Designing a nanobody against S-ribosylhomocysteine lyase

A glutamate on a helix of S-ribosylhomocysteine lyase, from Clostridium perfringens, marks the spot where the binding loops of a modelled nanobody converge. Around it lies a mostly helical surface where leucines sit among lysines and other glutamates. Every structure and every effect on binding described here is computed, not measured.

The target sequence is: MVKVESFELDHTKVKAPYVRKAGIKIGPKGDIVSKFDLRFVQPNKELLSDKGMHTLEHFLAGFMREKLDDVIDISPMGCKTGFYLTSFGDINVKDIIEALEYSLSKVLEQEEIPAANELQCGSAKLHSLELAKSHAKQVLENGISDKFYVE

The starting nanobody is: QLQLQESGPGLVKPSETLSLTCTVSGGSVGILGYYWGWIRQPPGKGLEWIGHILNRFITNYNPSLENRVTISVDTSKNQFSLKLSSVTAADTAVYYCARRDPLISLLDLFYFDYRGQGTLVTVSS

A model of the two together, with the target as the first chain:
Amino acid sequence: MVKVESFELDHTKVKAPYVRKAGIKIGPKGDIVSKFDLRFVQPNKELLSDKGMHTLEHFLAGFMREKLDDVIDISPMGCKTGFYLTSFGDINVKDIIEALEYSLSKVLEQEEIPAANELQCGSAKLHSLELAKSHAKQVLENGISDKFYVE
Amino acid sequence: QLQLQESGPGLVKPSETLSLTCTVSGGSVGILGYYWGWIRQPPGKGLEWIGHILNRFITNYNPSLENRVTISVDTSKNQFSLKLSSVTAADTAVYYCARRDPLISLLDLFYFDYRGQGTLVTVSS
Repeated sequence: MVKVESFELDHTKVKAPYVRKAGIKIGPKGDIVSKFDLRFVQPNKELLSDKGMHTLEHFLAGFMREKLDDVIDISPMGCKTGFYLTSFGDINVKDIIEALEYSLSKVLEQEEIPAANELQCGSAKLHSLELAKSHAKQVLENGISDKFYVE
Repeated sequence: QLQLQESGPGLVKPSETLSLTCTVSGGSVGILGYYWGWIRQPPGKGLEWIGHILNRFITNYNPSLENRVTISVDTSKNQFSLKLSSVTAADTAVYYCARRDPLISLLDLFYFDYRGQGTLVTVSS
């Protein structure tokens, strides 16, 4: 069986929220690419709402880049428990956590959703500012750990 | 039960810096997602919002005071603080520290889920 990094994580032994370095890859010309698991809610216990997660994606696209210089992409997980972040460079997990804490705090202050229109978004009506803020608040209150497995 | 308690000198001379500390007990100032802030009430007047900090990243100050105000958090002591420089008699007031939940009221700067009992600071020669 082809090894897929996410299939090797024991989702029954993690405690969300956390940030985990999911992998690092060196490209053919020497560029470093790193990937991070930004887990918002407990796997197999909770889900992010569709509207809240989509709205969070729009906010995180901007706010995370205010703190991190070389973000390639931030995309929701298919299981709806968090996001993946891909970046150039070998980034410290604690720097990702600080950027995420900043970004989610900024979400709590927002009164409008960026790019929530048919020109800039593929599903312009699949949004909720209220649900995005609720998810952001929950993650912040629970605290974001750099340790993903519990003892 | 979360409790907030102001402390600091009750008398400050003009042109000096007013410095207050809010000690948090029954909870943690390190819990993210809340504003930790300061308000004051001058004698015979209404409440005036001074400013607040959300986590360690986002600081907002009253524009009329912003060039004289610093609010900071010390998670190791479970405290947050106010420094107001270059005080005058107009800064005489009862000062309160408070916690505010932005989800309940982002725009109402005087809505608090917890507030201290207040401490009088007099600016006088």

Numbering runs sequentially along each chain and follows no antibody scheme. The glutamate is the target's Glu109, met by the binder's Tyr35 from the CDR1 loop, Leu54 and Ile58 from CDR2, and Leu106 from CDR3. All substitutions are in the binder, and each candidate is built from and compared with the parent sequence, the best design so far.

What does Gly33Gln do in CDR1? Predicted affinity is far lower. The glycine only grazes the target's Leu108, Lys137 and Leu140, and with glutamine the nanobody cannot be placed reliably. The backbone may lie too close to the target here to leave room for a long side chain.

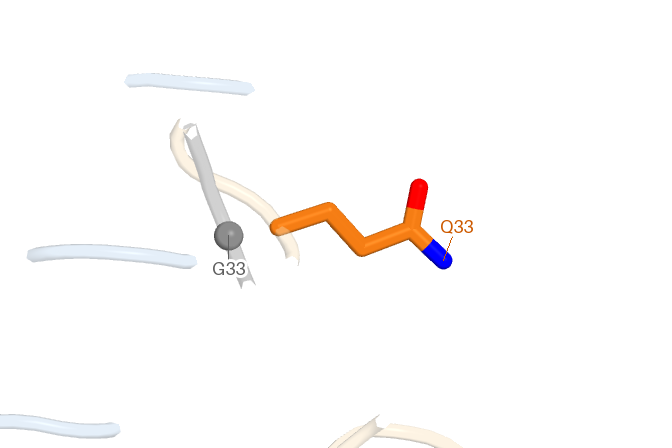
Gly33Gln is shown with the old binder laid onto the new pose, the old residue gray and the new orange, while target residues, blue in close-ups, are too distant to be drawn. Only one of the repeated predictions is pictured each time, with dashes for its possible hydrogen bonds; the text follows the consensus of the predictions, so the two can differ.

How does Tyr34Arg fare, one position along? It comes out behind in the prediction. The tyrosine rests against the target's Lys137 and Glu141 and hydrogen-bonds to the latter. Arginine forms a salt bridge with Glu141 but brings its positive charge close to Lys137. That repulsion plausibly outweighs both the bridge and some new packing by CDR2 and CDR3.

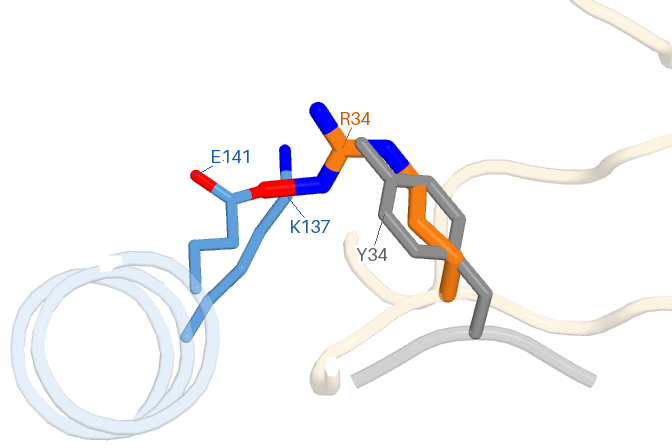
Tyr34Arg is shown with the target's Lys137 and Glu141.

What follows from Leu32Tyr, also in CDR1? The candidate underperforms badly in silico. Leucine nestles against the target's Glu101 and Leu140, whereas tyrosine yields no dependable model of the complex. A rigid ring with a polar tip may not fit where the branched aliphatic chain does.

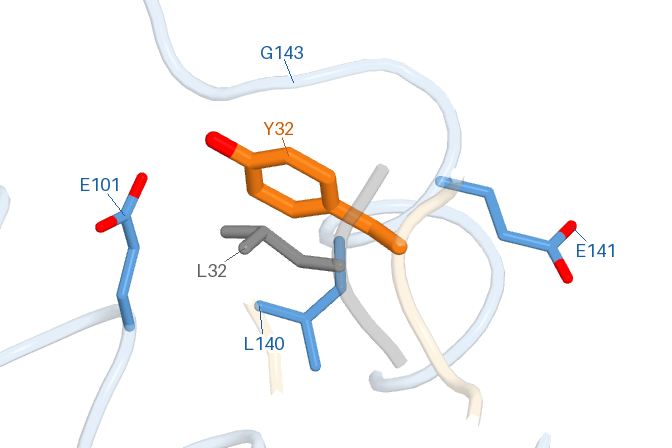
Leu32Tyr appears beside the target's Glu101, Leu140, Glu141 and Gly143.

Where does Tyr34Lys leave the design? The modelled interaction gets much weaker. Tyrosine's contacts with the target's Lys137 and Glu141 give way to an uncertain placement of the whole binder. Together with the arginine result, this suggests that a neutral ring suits the spot between these opposite charges better than a flexible cation.

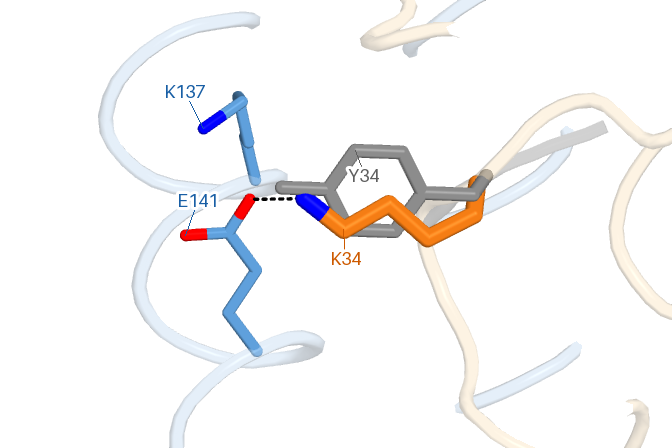
Tyr34Lys is drawn with the target's Lys137 and Glu141.

What is the effect of Leu32Thr? It is expected to reduce affinity sharply. No trustworthy bound arrangement emerges, so there are no new contacts to inspect. Threonine is shorter and more polar than leucine and probably cannot cover the target's Leu140. Since tyrosine also falls behind, shape seems to matter as well as size.

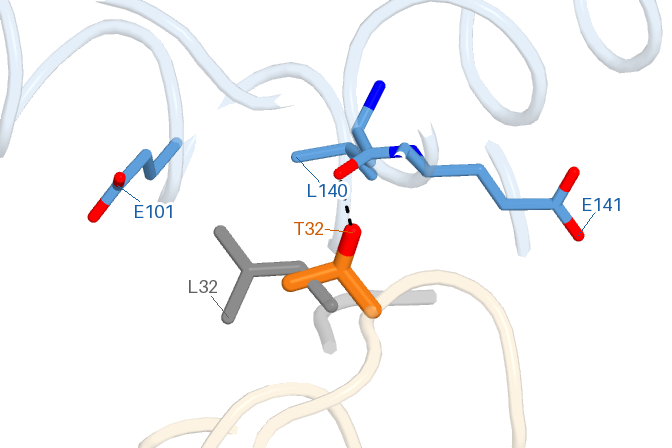
Leu32Thr is shown near the target's Glu101, Leu140 and Glu141.

What happens with Asn55Gly/Leu107Arg/Asp108Leu, which alters CDR2 and CDR3 together? This candidate comes out far ahead in the prediction and becomes the parent sequence. Glycine at 55 gives up a hydrogen bond to the target's Ser105. At 107, a leucine that only brushes the target's Glu111 becomes an arginine that forms a salt bridge with it. The binder's position 108 has no lasting contact before or after.

Adding an arginine and removing an aspartate may suit this glutamate-rich site, and glycine may let CDR2 turn more easily. None of the substitutions is tested alone, so the credit belongs to the set.

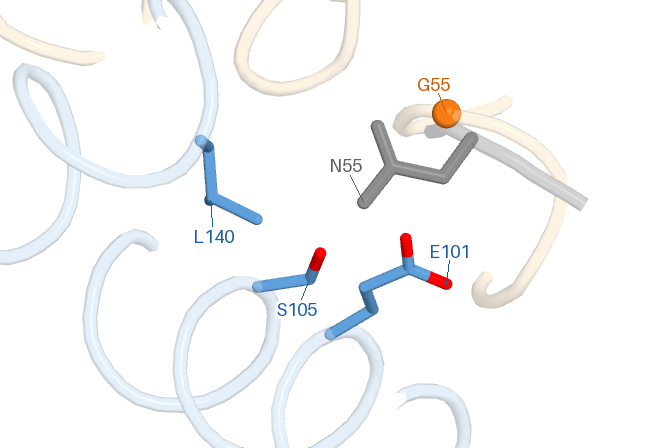
Asn55Gly is shown with the target's Glu101, Ser105 and Leu140.

How does Phe57Ile in CDR2 compare? Predicted affinity is about the same, and the phenylalanine stays. Both side chains lie against the target's Glu101 and Tyr102, so a ring appears unnecessary for that packing. Elsewhere, new hydrogen bonds to the target's Lys137 and Glu109 may offset the lost salt bridges of the binder's Arg56 and Arg107. Those losses also caution against crediting the previous gain to the Arg107 bridge alone.

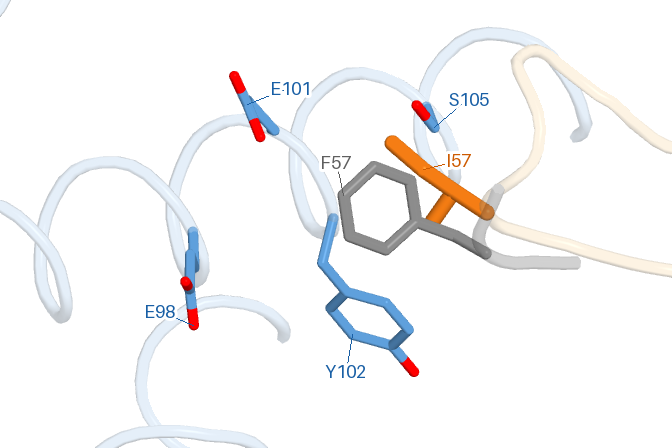
Phe57Ile appears with the target's Glu98, Glu101, Tyr102 and Ser105.

What comes of Leu32Arg/Ile58Ser/Leu106Ser, with a substitution in each loop? The modelled interaction becomes far weaker. Arg32 keeps leucine's packing partners and adds a salt bridge to the target's Glu101. Ser58 trades packing against the target's Ser105, Lys106 and Glu109 for a hydrogen bond to Glu109, while the binder's Ser106 loses hold of that glutamate. The binder's Tyr35, Pro102 and Arg107 also lose contacts. Reduced nonpolar coverage is a plausible cause, but this candidate cannot apportion the blame.

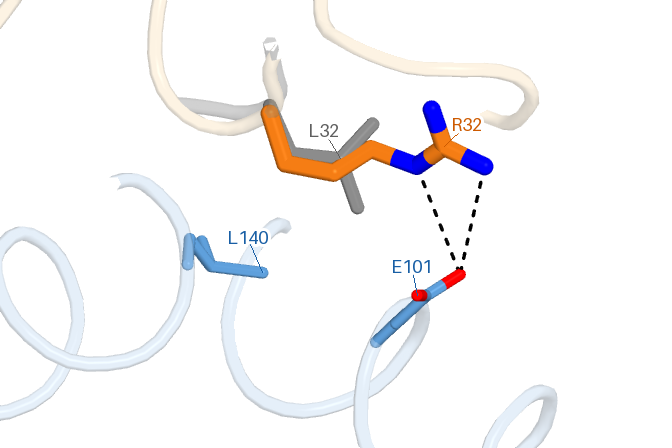
Leu32Arg is drawn with the target's Glu101 and Leu140.

What does Pro102Trp do in CDR3? It falls far behind in the prediction. Proline sits against the target's Leu108, and with tryptophan no convincing complex is found. The small ring probably fits a tight space and steadies the loop, neither of which a bulky indole would do.

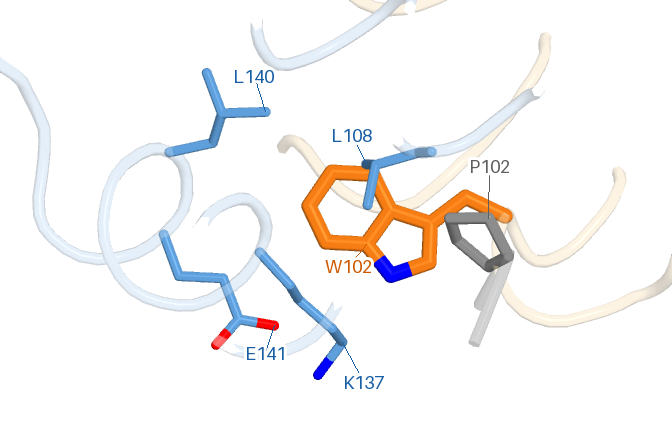
Pro102Trp is shown among the target's Leu108, Lys137, Leu140 and Glu141.

And what of Leu106Pro, further along CDR3? It performs about level with the parent sequence in silico and is not kept. Proline leans on the target's Glu109 as leucine does, which suggests that either nonpolar side chain can cover the glutamate's carbon stem.

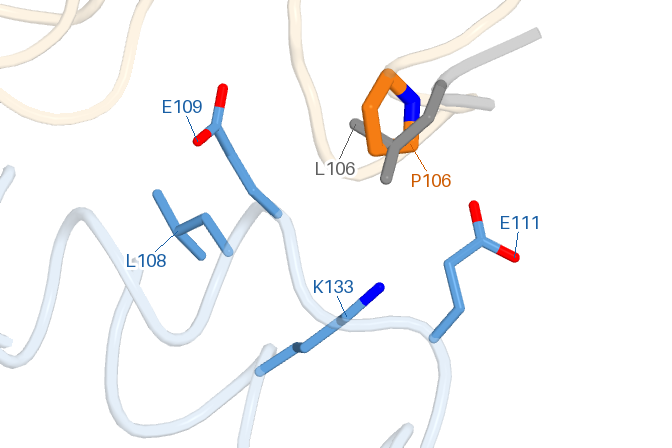
Leu106Pro appears with the target's Leu108, Glu109, Glu111 and Lys133.

How does the design respond to Asn60Lys in CDR2? Predicted affinity is slightly higher, and the lysine joins the parent sequence. Asparagine only skims the target's Glu109, and lysine makes no persistent contact, so the contacts do not explain the gain. A weak, longer-range attraction to the acidic surface is one possibility.

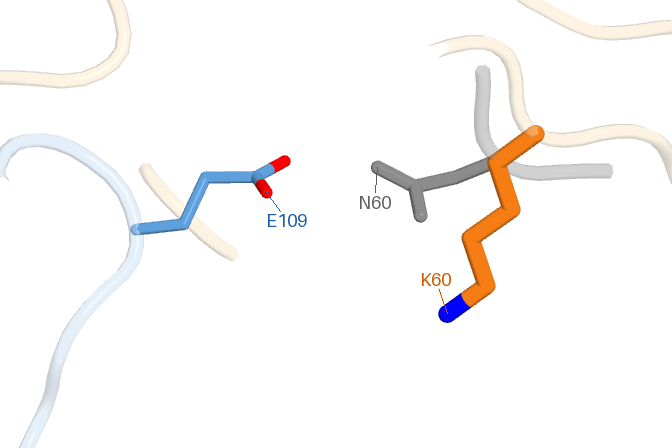
Asn60Lys is shown with the target's Glu109.

What difference does Phe57Tyr make? It is expected to enhance affinity slightly and is carried forward. The ring still lies against the target's Glu101 and Tyr102, and the residue now hydrogen-bonds to Glu101, though a contact with Glu98 seen in some phenylalanine models is absent. Adding a polar bond while keeping the main packing may account for the small gain.

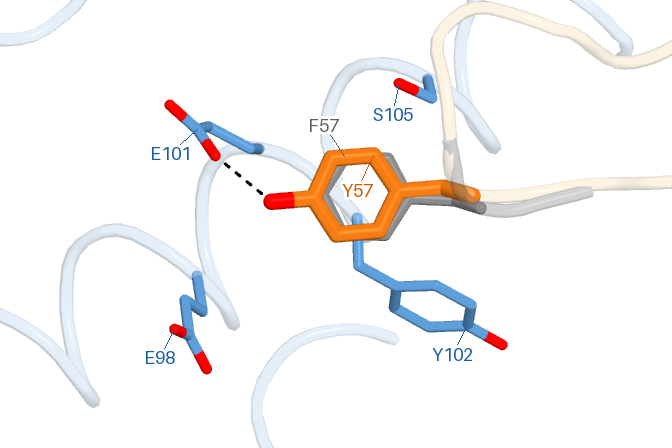
Phe57Tyr is drawn with the target's Glu98, Glu101, Tyr102 and Ser105.

How does Thr59Pro fare in the same loop? The modelled interaction is essentially unchanged, so threonine remains. Neither residue holds a contact with the target, although the binder's neighbouring Ile58 shifts some packing from the target's Glu109 to Tyr102. The loop seems to tolerate a stiffer backbone here.

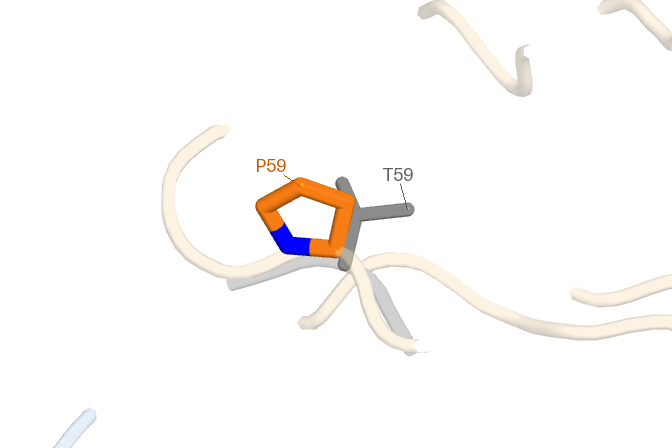
Thr59Pro is shown with no target residue near enough to be drawn.

What happens when Lys60Asn restores the original residue? The prediction is about even, and the parent sequence keeps its lysine. Asparagine now hydrogen-bonds to the target's Glu109, while the binder's Ile31 slips off the target's Glu141. Because the reversal costs nothing clear, the earlier advantage of lysine looks marginal.

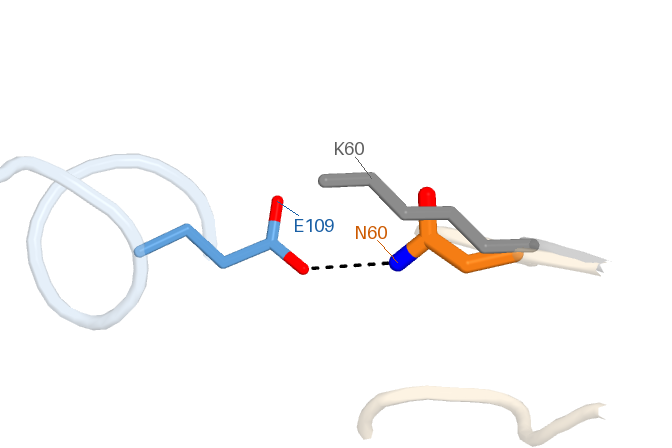
Lys60Asn appears beside the target's Glu109.

What does Leu32Arg do on its own? Predicted affinity is much lower. Arginine still touches the target's Leu140 and forms a salt bridge with Glu101, but the binder's Tyr34 loses its packing and hydrogen bond with the target's Glu141, and the binder's Leu54 comes off Glu109. New contacts with the target's Lys137 and Leu108 apparently do not compensate. The long charged chain may push its neighbours out of place, and as with tyrosine and threonine, leucine's fit seems hard to replace.

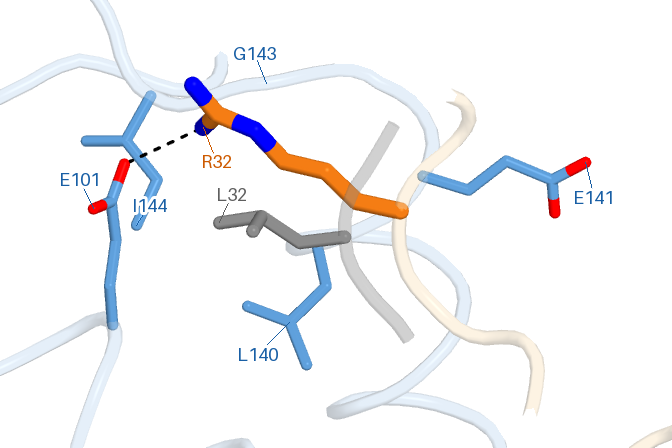
Leu32Arg is shown with the target's Glu101, Leu140, Glu141, Gly143 and Ile144.

The best design overall carries Asn55Gly/Phe57Tyr/Asn60Lys/Leu107Arg/Asp108Leu. It far outperforms the starting nanobody in silico, and its interface is predicted with confidence.

Its sequence is: QLQLQESGPGLVKPSETLSLTCTVSGGSVGILGYYWGWIRQPPGKGLEWIGHILGRYITKYNPSLENRVTISVDTSKNQFSLKLSSVTAADTAVYYCARRDPLISLRLLFYFDYRGQGTLVTVSS

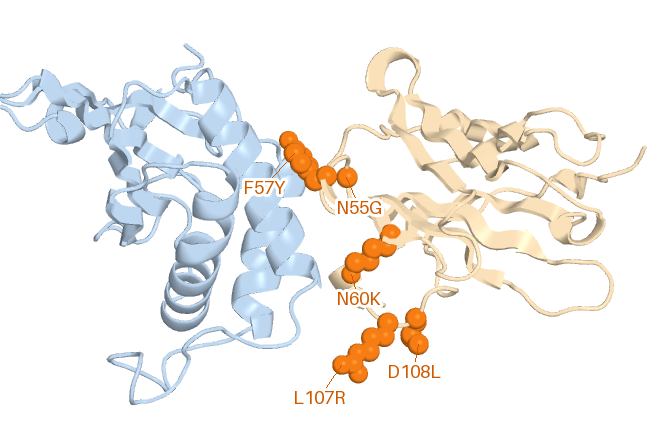
The whole final complex is shown with the target pale blue, the binder pale orange and the side chains that differ from the start as orange spheres.

The predictions favor a binder that fits closely around the target's Leu108, Lys137 and Leu140. That means leucine at binder position 32, glycine at 33, whose backbone hydrogen-bonds to the target's Lys137 in the final model, tyrosine at 34 and proline at 102. Around the target's Glu109, the best model keeps a hydrogen bond from the binder's Tyr35 and nonpolar side chains at 54, 58 and 106, the last of which can be leucine or proline. The large predicted gain comes from the binder's Gly55, Arg107 and Leu108 as a set, with the arginine facing the target's Glu111. Tyrosine is mildly preferred at 57, while 59 and 60 matter little among the residues tried.

The predictions disfavor added bulk at binder positions 33 and 102, a positive charge at 34, and every replacement tried at 32. On this charged surface, a new salt bridge is not expected to pay for disturbing the close fit of CDR1.